The starting design is an 87-residue minibinder modelled against a two-component sensor kinase/response regulator hybrid from Zetaproteobacteria, of which the sequence shown may be a single domain.

Target sequence: MRGNMSHKSKKLLLVDDDQTVLKLMTEVLTDFGHCVTSVPSARHALNHFTSAGQAFDLLITDICMPGMNGVELIKAVRAHNGTLPIIAISGFSEPEDQNEIAHYDARMLTKPVDFQTLKQTIDAL

Starting binder sequence: QRLERFENYGLLYVPSRDGRERAYPAPYRILESDLDDDEALVEFKIYKENGRAVEGEVPVPKEDVENEGLARLLQEIALELRDELEQ

The predicted pose of the binder on its target:
């Protein structure tokens, strides 16, 4: 007995260096009923975790990013918050990232991104 | 909104020459194959940046018509259509 409007709105931090992905995924996640803060790099994401008054219910991050990658971001976040739900979006050809992502208690979704699978993953958290 | 018109919707990622990936919005739906119990027909659109779509239909094994499995098959189709998508 669950309609679209029955899910609790979450505060999401979305991290991806691709502006097309950030824009589209922000629109999709907002249509799911969430409040989205989107940032273009792991460094920008970490600034939100060090700022007073910033609290997120979920981190969604791409893994393959220039500079600090998503695995490094997840490690850094876990140093501050061991329980924050994390969804990692990983390239199909990066199997060693699967083990590290699981080690840091993050959920992996592989590219390509299916939005119904993403919605179901978020709703299950 | 846009997702209400399609059974499935996703982002396909196609490698470009500069080592970056280009992301393409791709709605798709599964149509019943009329005579083949082992295959499903998938109707898809892959939207280019200019708003036009590359469209098609492709038979796929029903075992590949799972959530992420179908998106993966469409990813392979997008790779084959790379030159057209990059126009």
């Amino acid at each position: 007995m669950r309609g679209n409007m029955s899910h609790k709105s979450k505060k999401l931090l979305l991290v991806d260096d691709d502006q097309t992905v950030l824009k589209l995924m922000t629109e999709v996640l907002t249509d799911f009923g969430h409040c989205v803060t989107s940032v273009p790099s792991a460094r920008h994401a970490l600034n939100h975790f060090t700022s007073a008054g910033q609290a997120f219910d979920l981190l969604i991050t791409d893994i393959c990013m220039p500079g600090m990658n998503g695995v490094e971001l997840i490690k850094a976040v876990r140093a501050h918050n061991g329980t924050l739900p994390i969804i990692a979006i990983s390239g199909f050809s990066e199997p060693e990232d699967q083990n590290e992502i699981a080690h840091y208690d993050a959920r992996m979704l592989t590219k390509p991104v299916d939005f119904q699978t993403l919605k179901q993953t978020i709703d299950a958290l | 909104q846009r997702l209400e018109r399609f059974e499935n919707y996703g982002l396909l990622y196609v490698p470009s020459r500069d080592g970056r990936e280009r992301a393409y919005p791709a709605p798709y739906r599964i149509l019943e194959s009329d005579l083949d119990d082992d295959e499903a027909l998938v109707e898809f659109k892959i939207y280019k940046e200019n708003g036009r779509a590359v469209e098609g239909e492709v038979p796929v094994p029903k075992e590949d018509v799972e959530n992420e499995g179908l998106a993966r098959l469409l990813q392979e189709i997008a790779l084959e259509l790379r030159d057209e998508l990059e126009q």

The structures and effects described here are computational predictions, and none has been checked by experiment.

The binder lays its first strand along a target loop, with backbone hydrogen bonds from binder Y9 to target F115 and from binder L11 to target V113. The L11 side chain rests against target L24, M25 and F115, and binder Y13 lies over target K111, P112 and V113. From the binder's second strand, E21 forms a salt bridge with target K111, P25 meets target L24, and Y28 hydrogen-bonds to target D114. Binder E68 hydrogen-bonds to target T110, while A71, R72 and Q75 of the binder's second helix gather around target P112, with R72 also reaching target F92. All mutations are in the binder, and each design is compared with its parent, the best design up to that point.

The first design, Y13W, enlarges the aromatic residue that covers target K111, P112 and V113. It underperforms in silico, and the starting design remains the parent. The model cannot place the variant reliably, so no new contacts can be assigned. The larger indole ring may be hard to accommodate in this version of the interface.

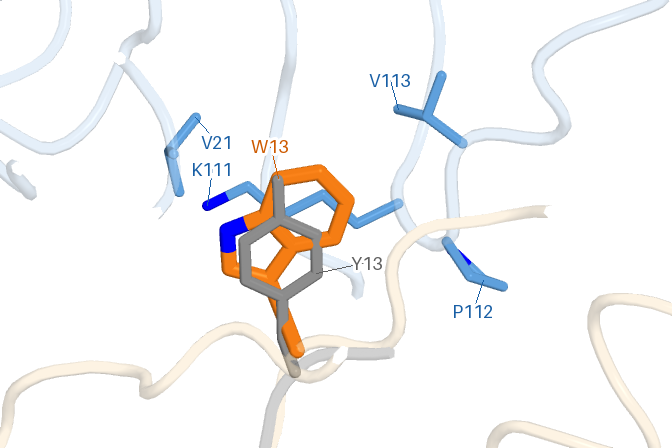
Y13W is shown with target V21, K111, P112 and V113, with the old side chain in gray, the new one in orange and target residues in blue. In every panel, a dashed line is a polar contact in that particular model; the text goes by what most predictions agree on, which may be fewer bonds.

E7D shortens an acidic residue in the first strand that only grazes target Q116. The design is predicted to bind better and becomes the parent. D7 keeps the charge and the same marginal contact, so the contacts do not explain the gain.

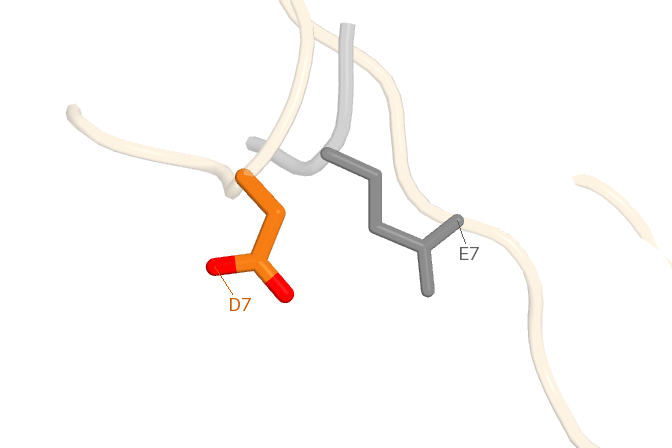
E7D is shown in close-up, with no target residue near enough to be drawn.

Y9F/E21R removes the hydroxyl from Y9, which in this parent lies against target V28 and F115, and reverses the charge of E21, the salt-bridge partner of target K111. Predicted binding falls sharply, and the pair is discarded. No dependable binding mode emerges. An arginine facing a lysine could be repulsive, but the loss cannot be assigned to either mutation alone.

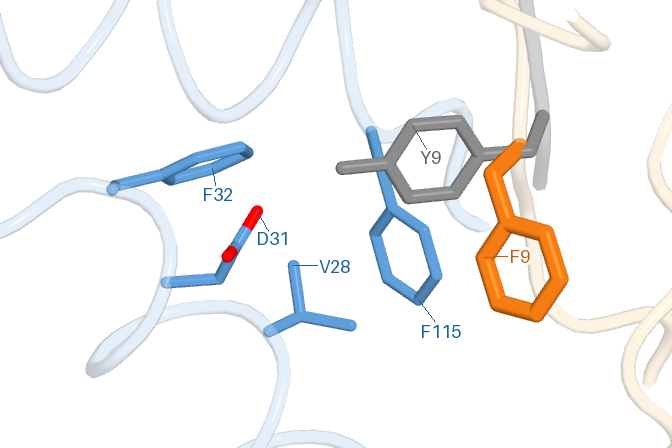
Y9F is shown with target V28, D31, F32 and F115, with the variant laid onto the earlier design's pose.

Y13W is next tried on the E7D parent, where Y13 touches target V21 as well as K111, P112 and V113. This design underperforms by a wide margin in silico and is dropped. Its position on the target is again uncertain, consistent with the larger ring fitting poorly in this background.

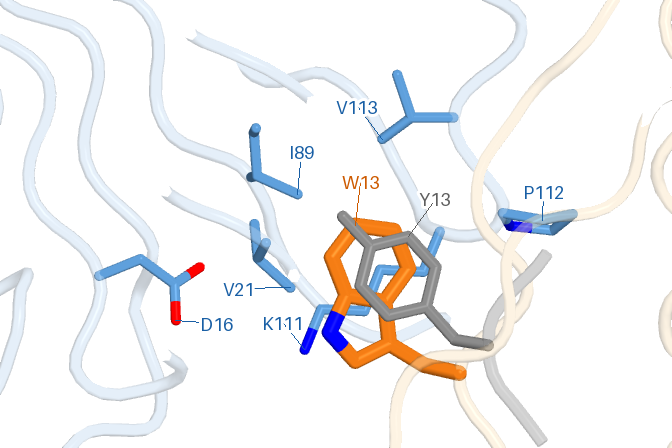
Y13W is shown with target D16, V21, I89, K111, P112 and V113.

Y9K puts a flexible, charged side chain in place of the ring that contacts target V28 and F115. The mutation is predicted to diminish binding greatly, and the parent is kept. The model settles on no clear arrangement. A likely reason is that the lysine's charge is costly to bury against these nonpolar target residues.

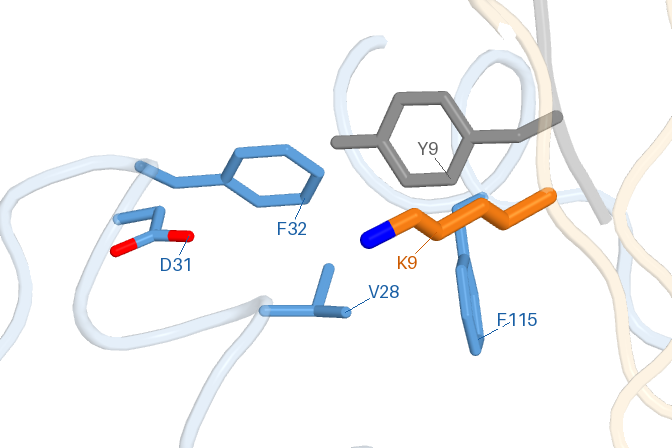
Y9K is shown with target V28, D31, F32 and F115.

E68H changes a loop residue that, in the current parent, rests against target T117. The design outperforms its parent in silico and replaces it. H68 only brushes target D114 and T117, while binder A71 gains a contact with D114. Removing a negative charge near that aspartate may help, although such light contacts give little support for any one explanation.

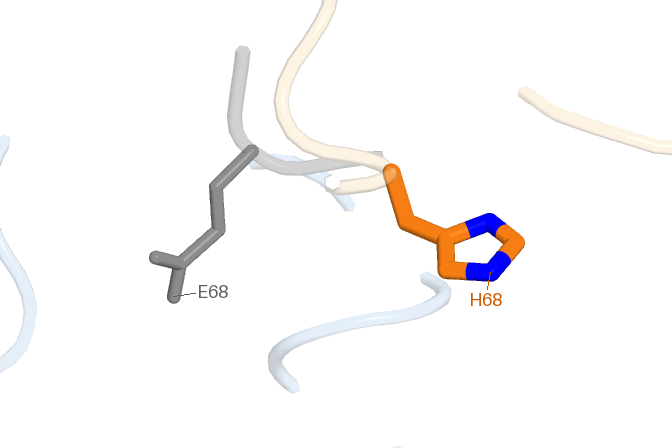
E68H is shown with the old binder laid onto the new pose and no target residue near enough to be drawn.

G10F/P25L alters both strands. G10 makes only glancing contact with target V113, D114 and F115, and P25 sits against target L24. Together the mutations are predicted to boost binding, and both are carried forward. F10 lies against target D114, and L25 reaches target F115 as well as L24. Binder N8 now hydrogen-bonds to target D114 and to the backbone of Q116, against which it also rests, while binder Y28 and A71 lose their contacts with D114. Added nonpolar surface may contribute, as may the removal of glycine and proline, both generally poor strand formers. Neither mutation is tested alone, so the credit belongs to the pair.

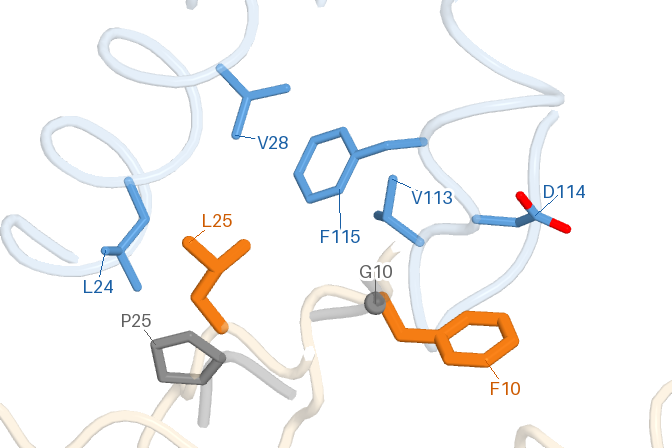
G10F/P25L is shown with target L24, V28, V113, D114 and F115.

Y9V substitutes a small, branched side chain for the tyrosine, which now contacts target V28, F32 and F115. The variant is predicted to bind better and becomes the parent. V9 keeps the backbone hydrogen bond to target F115 and nestles against F115 and M1. Binder L11 loses a contact with target V21, and binder L25 loses its contact with F115. Valine favors strand conformations and, unlike lysine, is nonpolar, so it may support the backbone pairing without needing an aromatic ring's bulk.

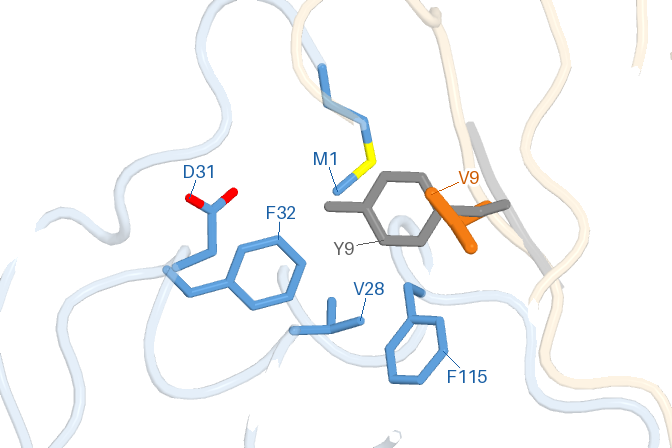
Y9V is shown with target M1, V28, D31, F32 and F115.

E4S/Y13W combines a change at E4, a loop residue whose backbone hydrogen-bonds to target M1, with another replacement of the tyrosine over target K111, P112 and V113. Predicted binding is essentially unchanged, and the parent stays. S4 retains the backbone bond, and W13 adds target V21 to the tyrosine's contacts. Tryptophan is accommodated here, which suggests that its earlier cost depends on the surrounding sequence, though the accompanying E4S complicates the comparison.

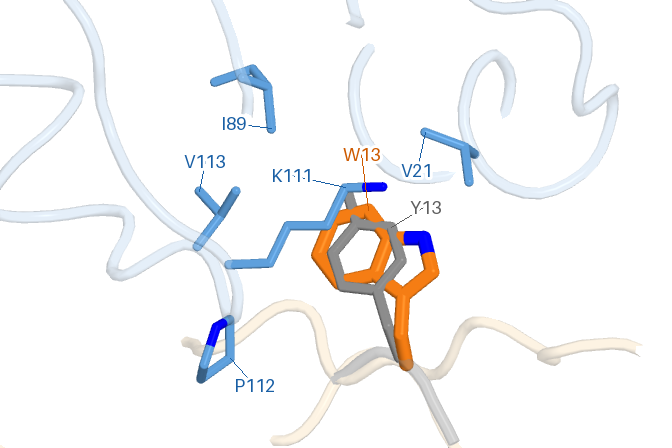
Y13W is shown with target V21, I89, K111, P112 and V113.

E4S/L12V pairs the same loop mutation with a shortening of L12, which leans on target P112. The design performs on a par with the parent in silico and is not adopted. S4 again bonds to target M1 through its backbone. V12 scarcely reaches P112, while binder L11 gains a contact with target V113. These small changes may offset each other, or the L12 contact may simply matter little.

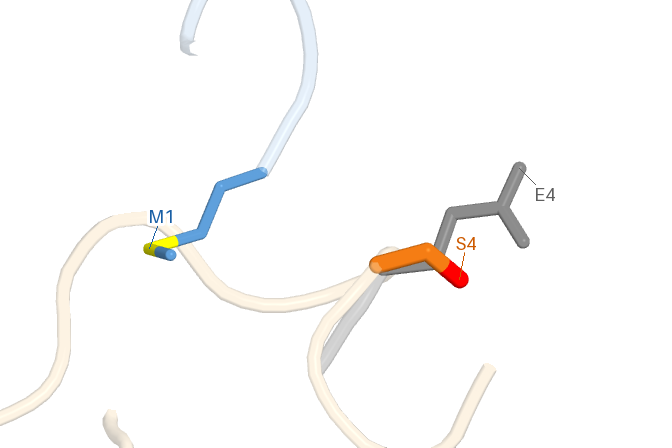
E4S is shown with target M1.

L3F places an aromatic ring at another loop position whose backbone hydrogen-bonds to target M1. The mutation leaves predicted binding about where it was and is not retained. F3 keeps that bond, and binder L25 regains contact with target F115. An interaction made through the backbone is probably fairly indifferent to this side-chain change.

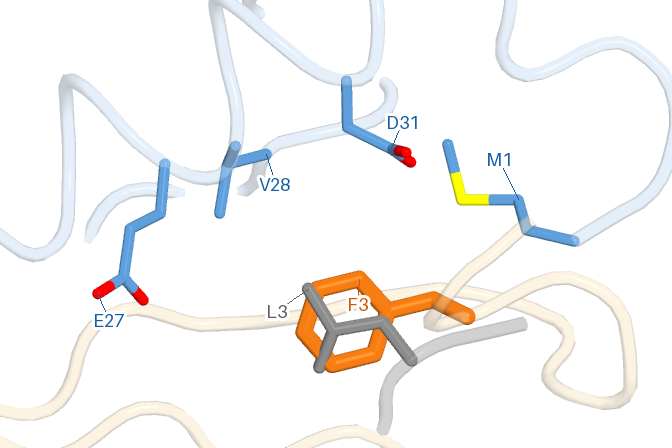
L3F is shown with target M1, E27, V28 and D31.

A23P changes a second-strand residue that lightly touches target T20, V21 and L24. It neither outperforms nor underperforms in silico, so the parent stands. P23 sits more firmly against all of these helix residues and binder V9 gains target V28, but binder Y13 loses target V113. The contacts appear to be redistributed with no net benefit.

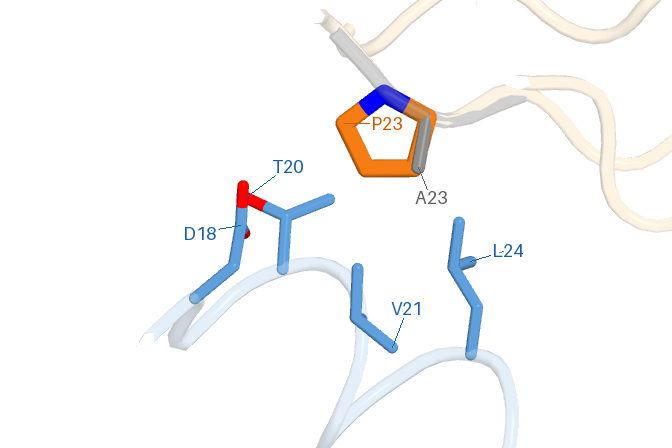
A23P is shown with target D18, T20, V21 and L24.

E4L/L11V changes the loop residue bonded to target M1 and shortens L11, which contacts target L24, M25 and F115 and pairs with the backbone of V113. The design is predicted to bind far worse and is discarded. The model offers no trustworthy placement for it. Because position 4 accepts serine, L11V is the likelier cause, as valine may be too short to fill the hydrophobic patch. A contribution from E4L cannot be excluded.

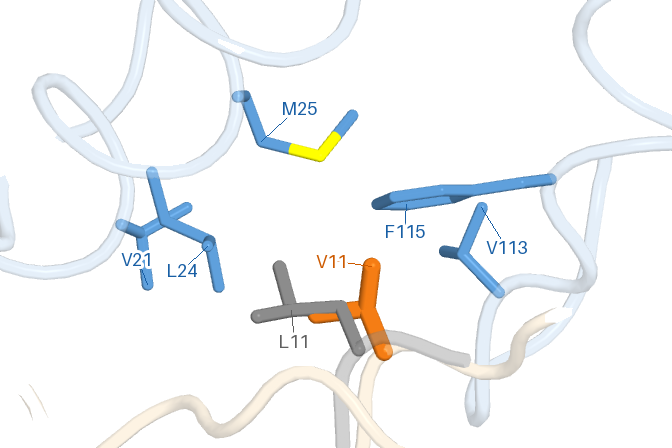
L11V is shown with target V21, L24, M25, V113 and F115.

L79Q introduces a polar side chain in the second helix, at a position with no persistent contact with the target. The predicted effect on binding is negligible, and the parent is unchanged. Q79 also stays clear of the target, which probably accounts for the result.

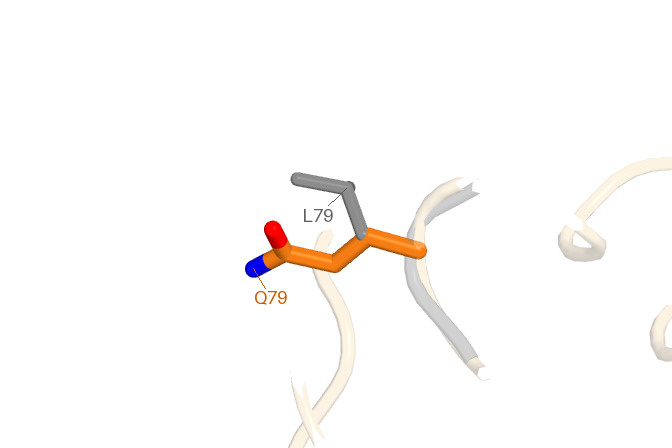
L79Q is shown in close-up, with no target residue near enough to be drawn.

E21T removes the carboxylate that forms the salt bridge with target K111. The variant is predicted to bind about as well as the parent and is set aside. T21 loses the bridge and makes only faint contact with target D18. The bridge therefore seems dispensable in this parent. Losing a charge differs from reversing it, however, so this does not settle the role of E21R in the earlier pair.

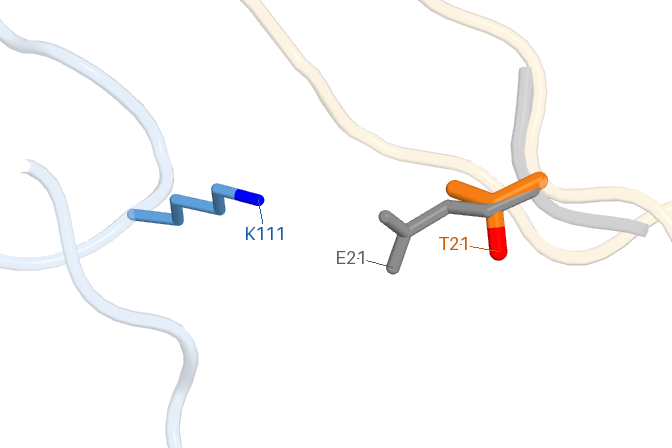
E21T is shown with target K111.

R5Q neutralizes a loop residue that just reaches target M1. The design matches the parent in silico and is not carried forward. Q5 has no lasting contact with the target, and binder V9 picks up target V28. The arginine's peripheral contact appears to contribute little.

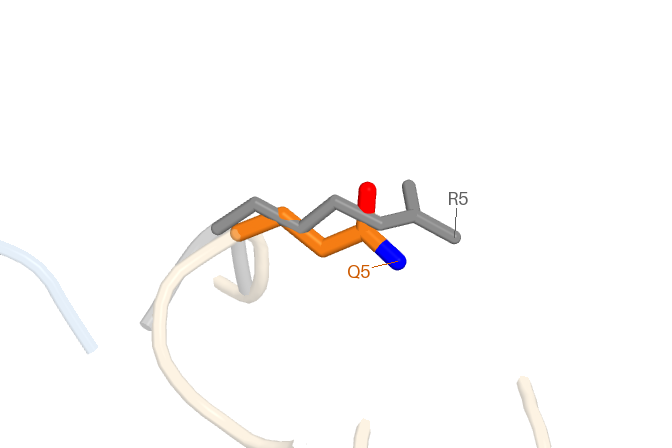
R5Q is shown in close-up, with no target residue near enough to be drawn.

F6L replaces the neighboring phenylalanine, which has only fleeting contact with target M1 and R2. The mutation is predicted to diminish binding severely, and F6 is retained. L6 lies against target D31, binder D7 settles against target Q116, and binder L25 touches target F115. Binder N8, however, loses its hydrogen bonds to target D114 and Q116, along with its packing against Q116. F6 may hold the start of the strand in a shape that positions N8, which would make it important despite its sparse direct contacts.

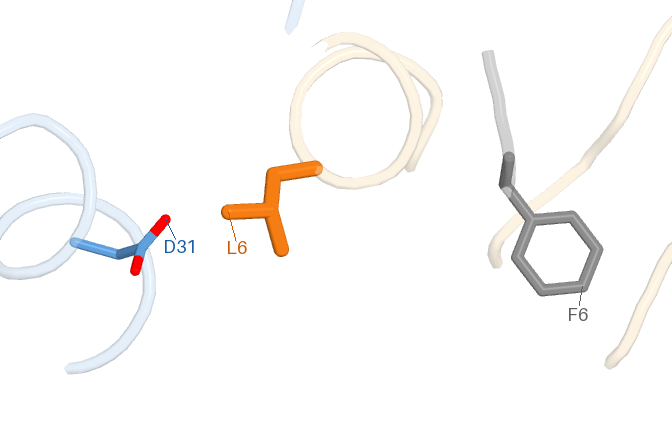
F6L is shown with target D31, with the old binder laid onto the new pose.

Y13W/A23P combines mutations of the tyrosine over target K111, P112 and V113 and the alanine that skims target T20, V21 and L24. Predicted binding shows no appreciable change, and the parent is kept. W13 again extends to target V21, and P23 rests against T20 and V21. As with E4S/Y13W, this background appears to accept the larger ring without profiting from it.

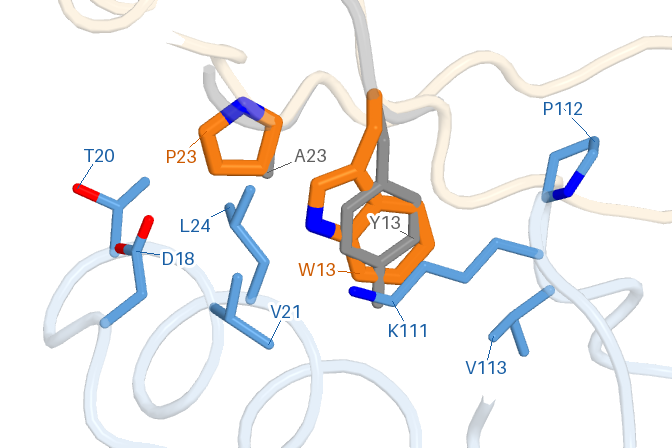
Y13W/A23P is shown with target D18, T20, V21, L24, K111, P112 and V113.

The best design overall is E7D/Y9V/G10F/P25L/E68H. It is predicted to bind far better than the starting design, and its interface is modelled with confidence.

Final binder sequence: QRLERFDNVFLLYVPSRDGRERAYLAPYRILESDLDDDEALVEFKIYKENGRAVEGEVPVPKEDVENHGLARLLQEIALELRDELEQ

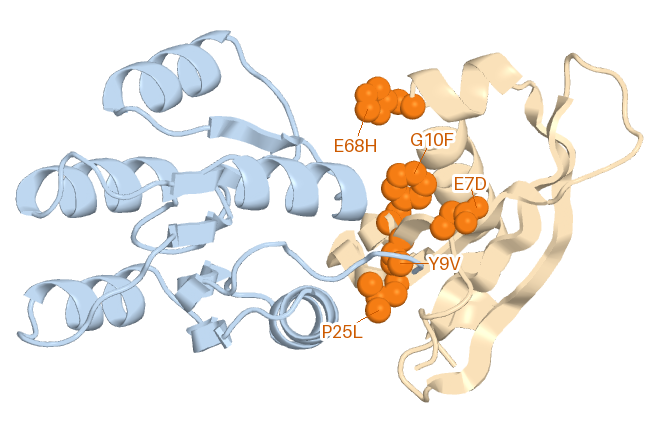
The final complex is shown with the target in pale blue, the binder in pale orange and the side chains that differ from the start as orange spheres.

For this target, the predictions favor a binder strand that pairs with the backbone of target V113 and F115 and covers the adjacent hydrophobic surface. On the binder, they favor a compact nonpolar valine at position 9, leucine at 11 against target L24, M25 and F115, and tyrosine at 13 over target K111 to V113. F10 and L25 are favored as a pair, lying against target D114 and target L24 and V28, respectively. Binder N8 supplies hydrogen bonds to target D114 and Q116, apparently supported by the aromatic F6. Binder D7 and H68 are also preferred, for reasons the contacts leave unclear.

The binder's N-terminal loop makes backbone bonds to target M1 and a salt bridge from binder R2 to target E27. The side-chain changes L3F, E4S and R5Q in that loop make little predicted difference, as do L12V, E21T, A23P and L79Q elsewhere. The predictions argue against lysine at position 9, leucine at 6, and the pairs Y9F/E21R and E4L/L11V. Tryptophan at 13 is at best neutral and, in the early backgrounds, is predicted to weaken binding.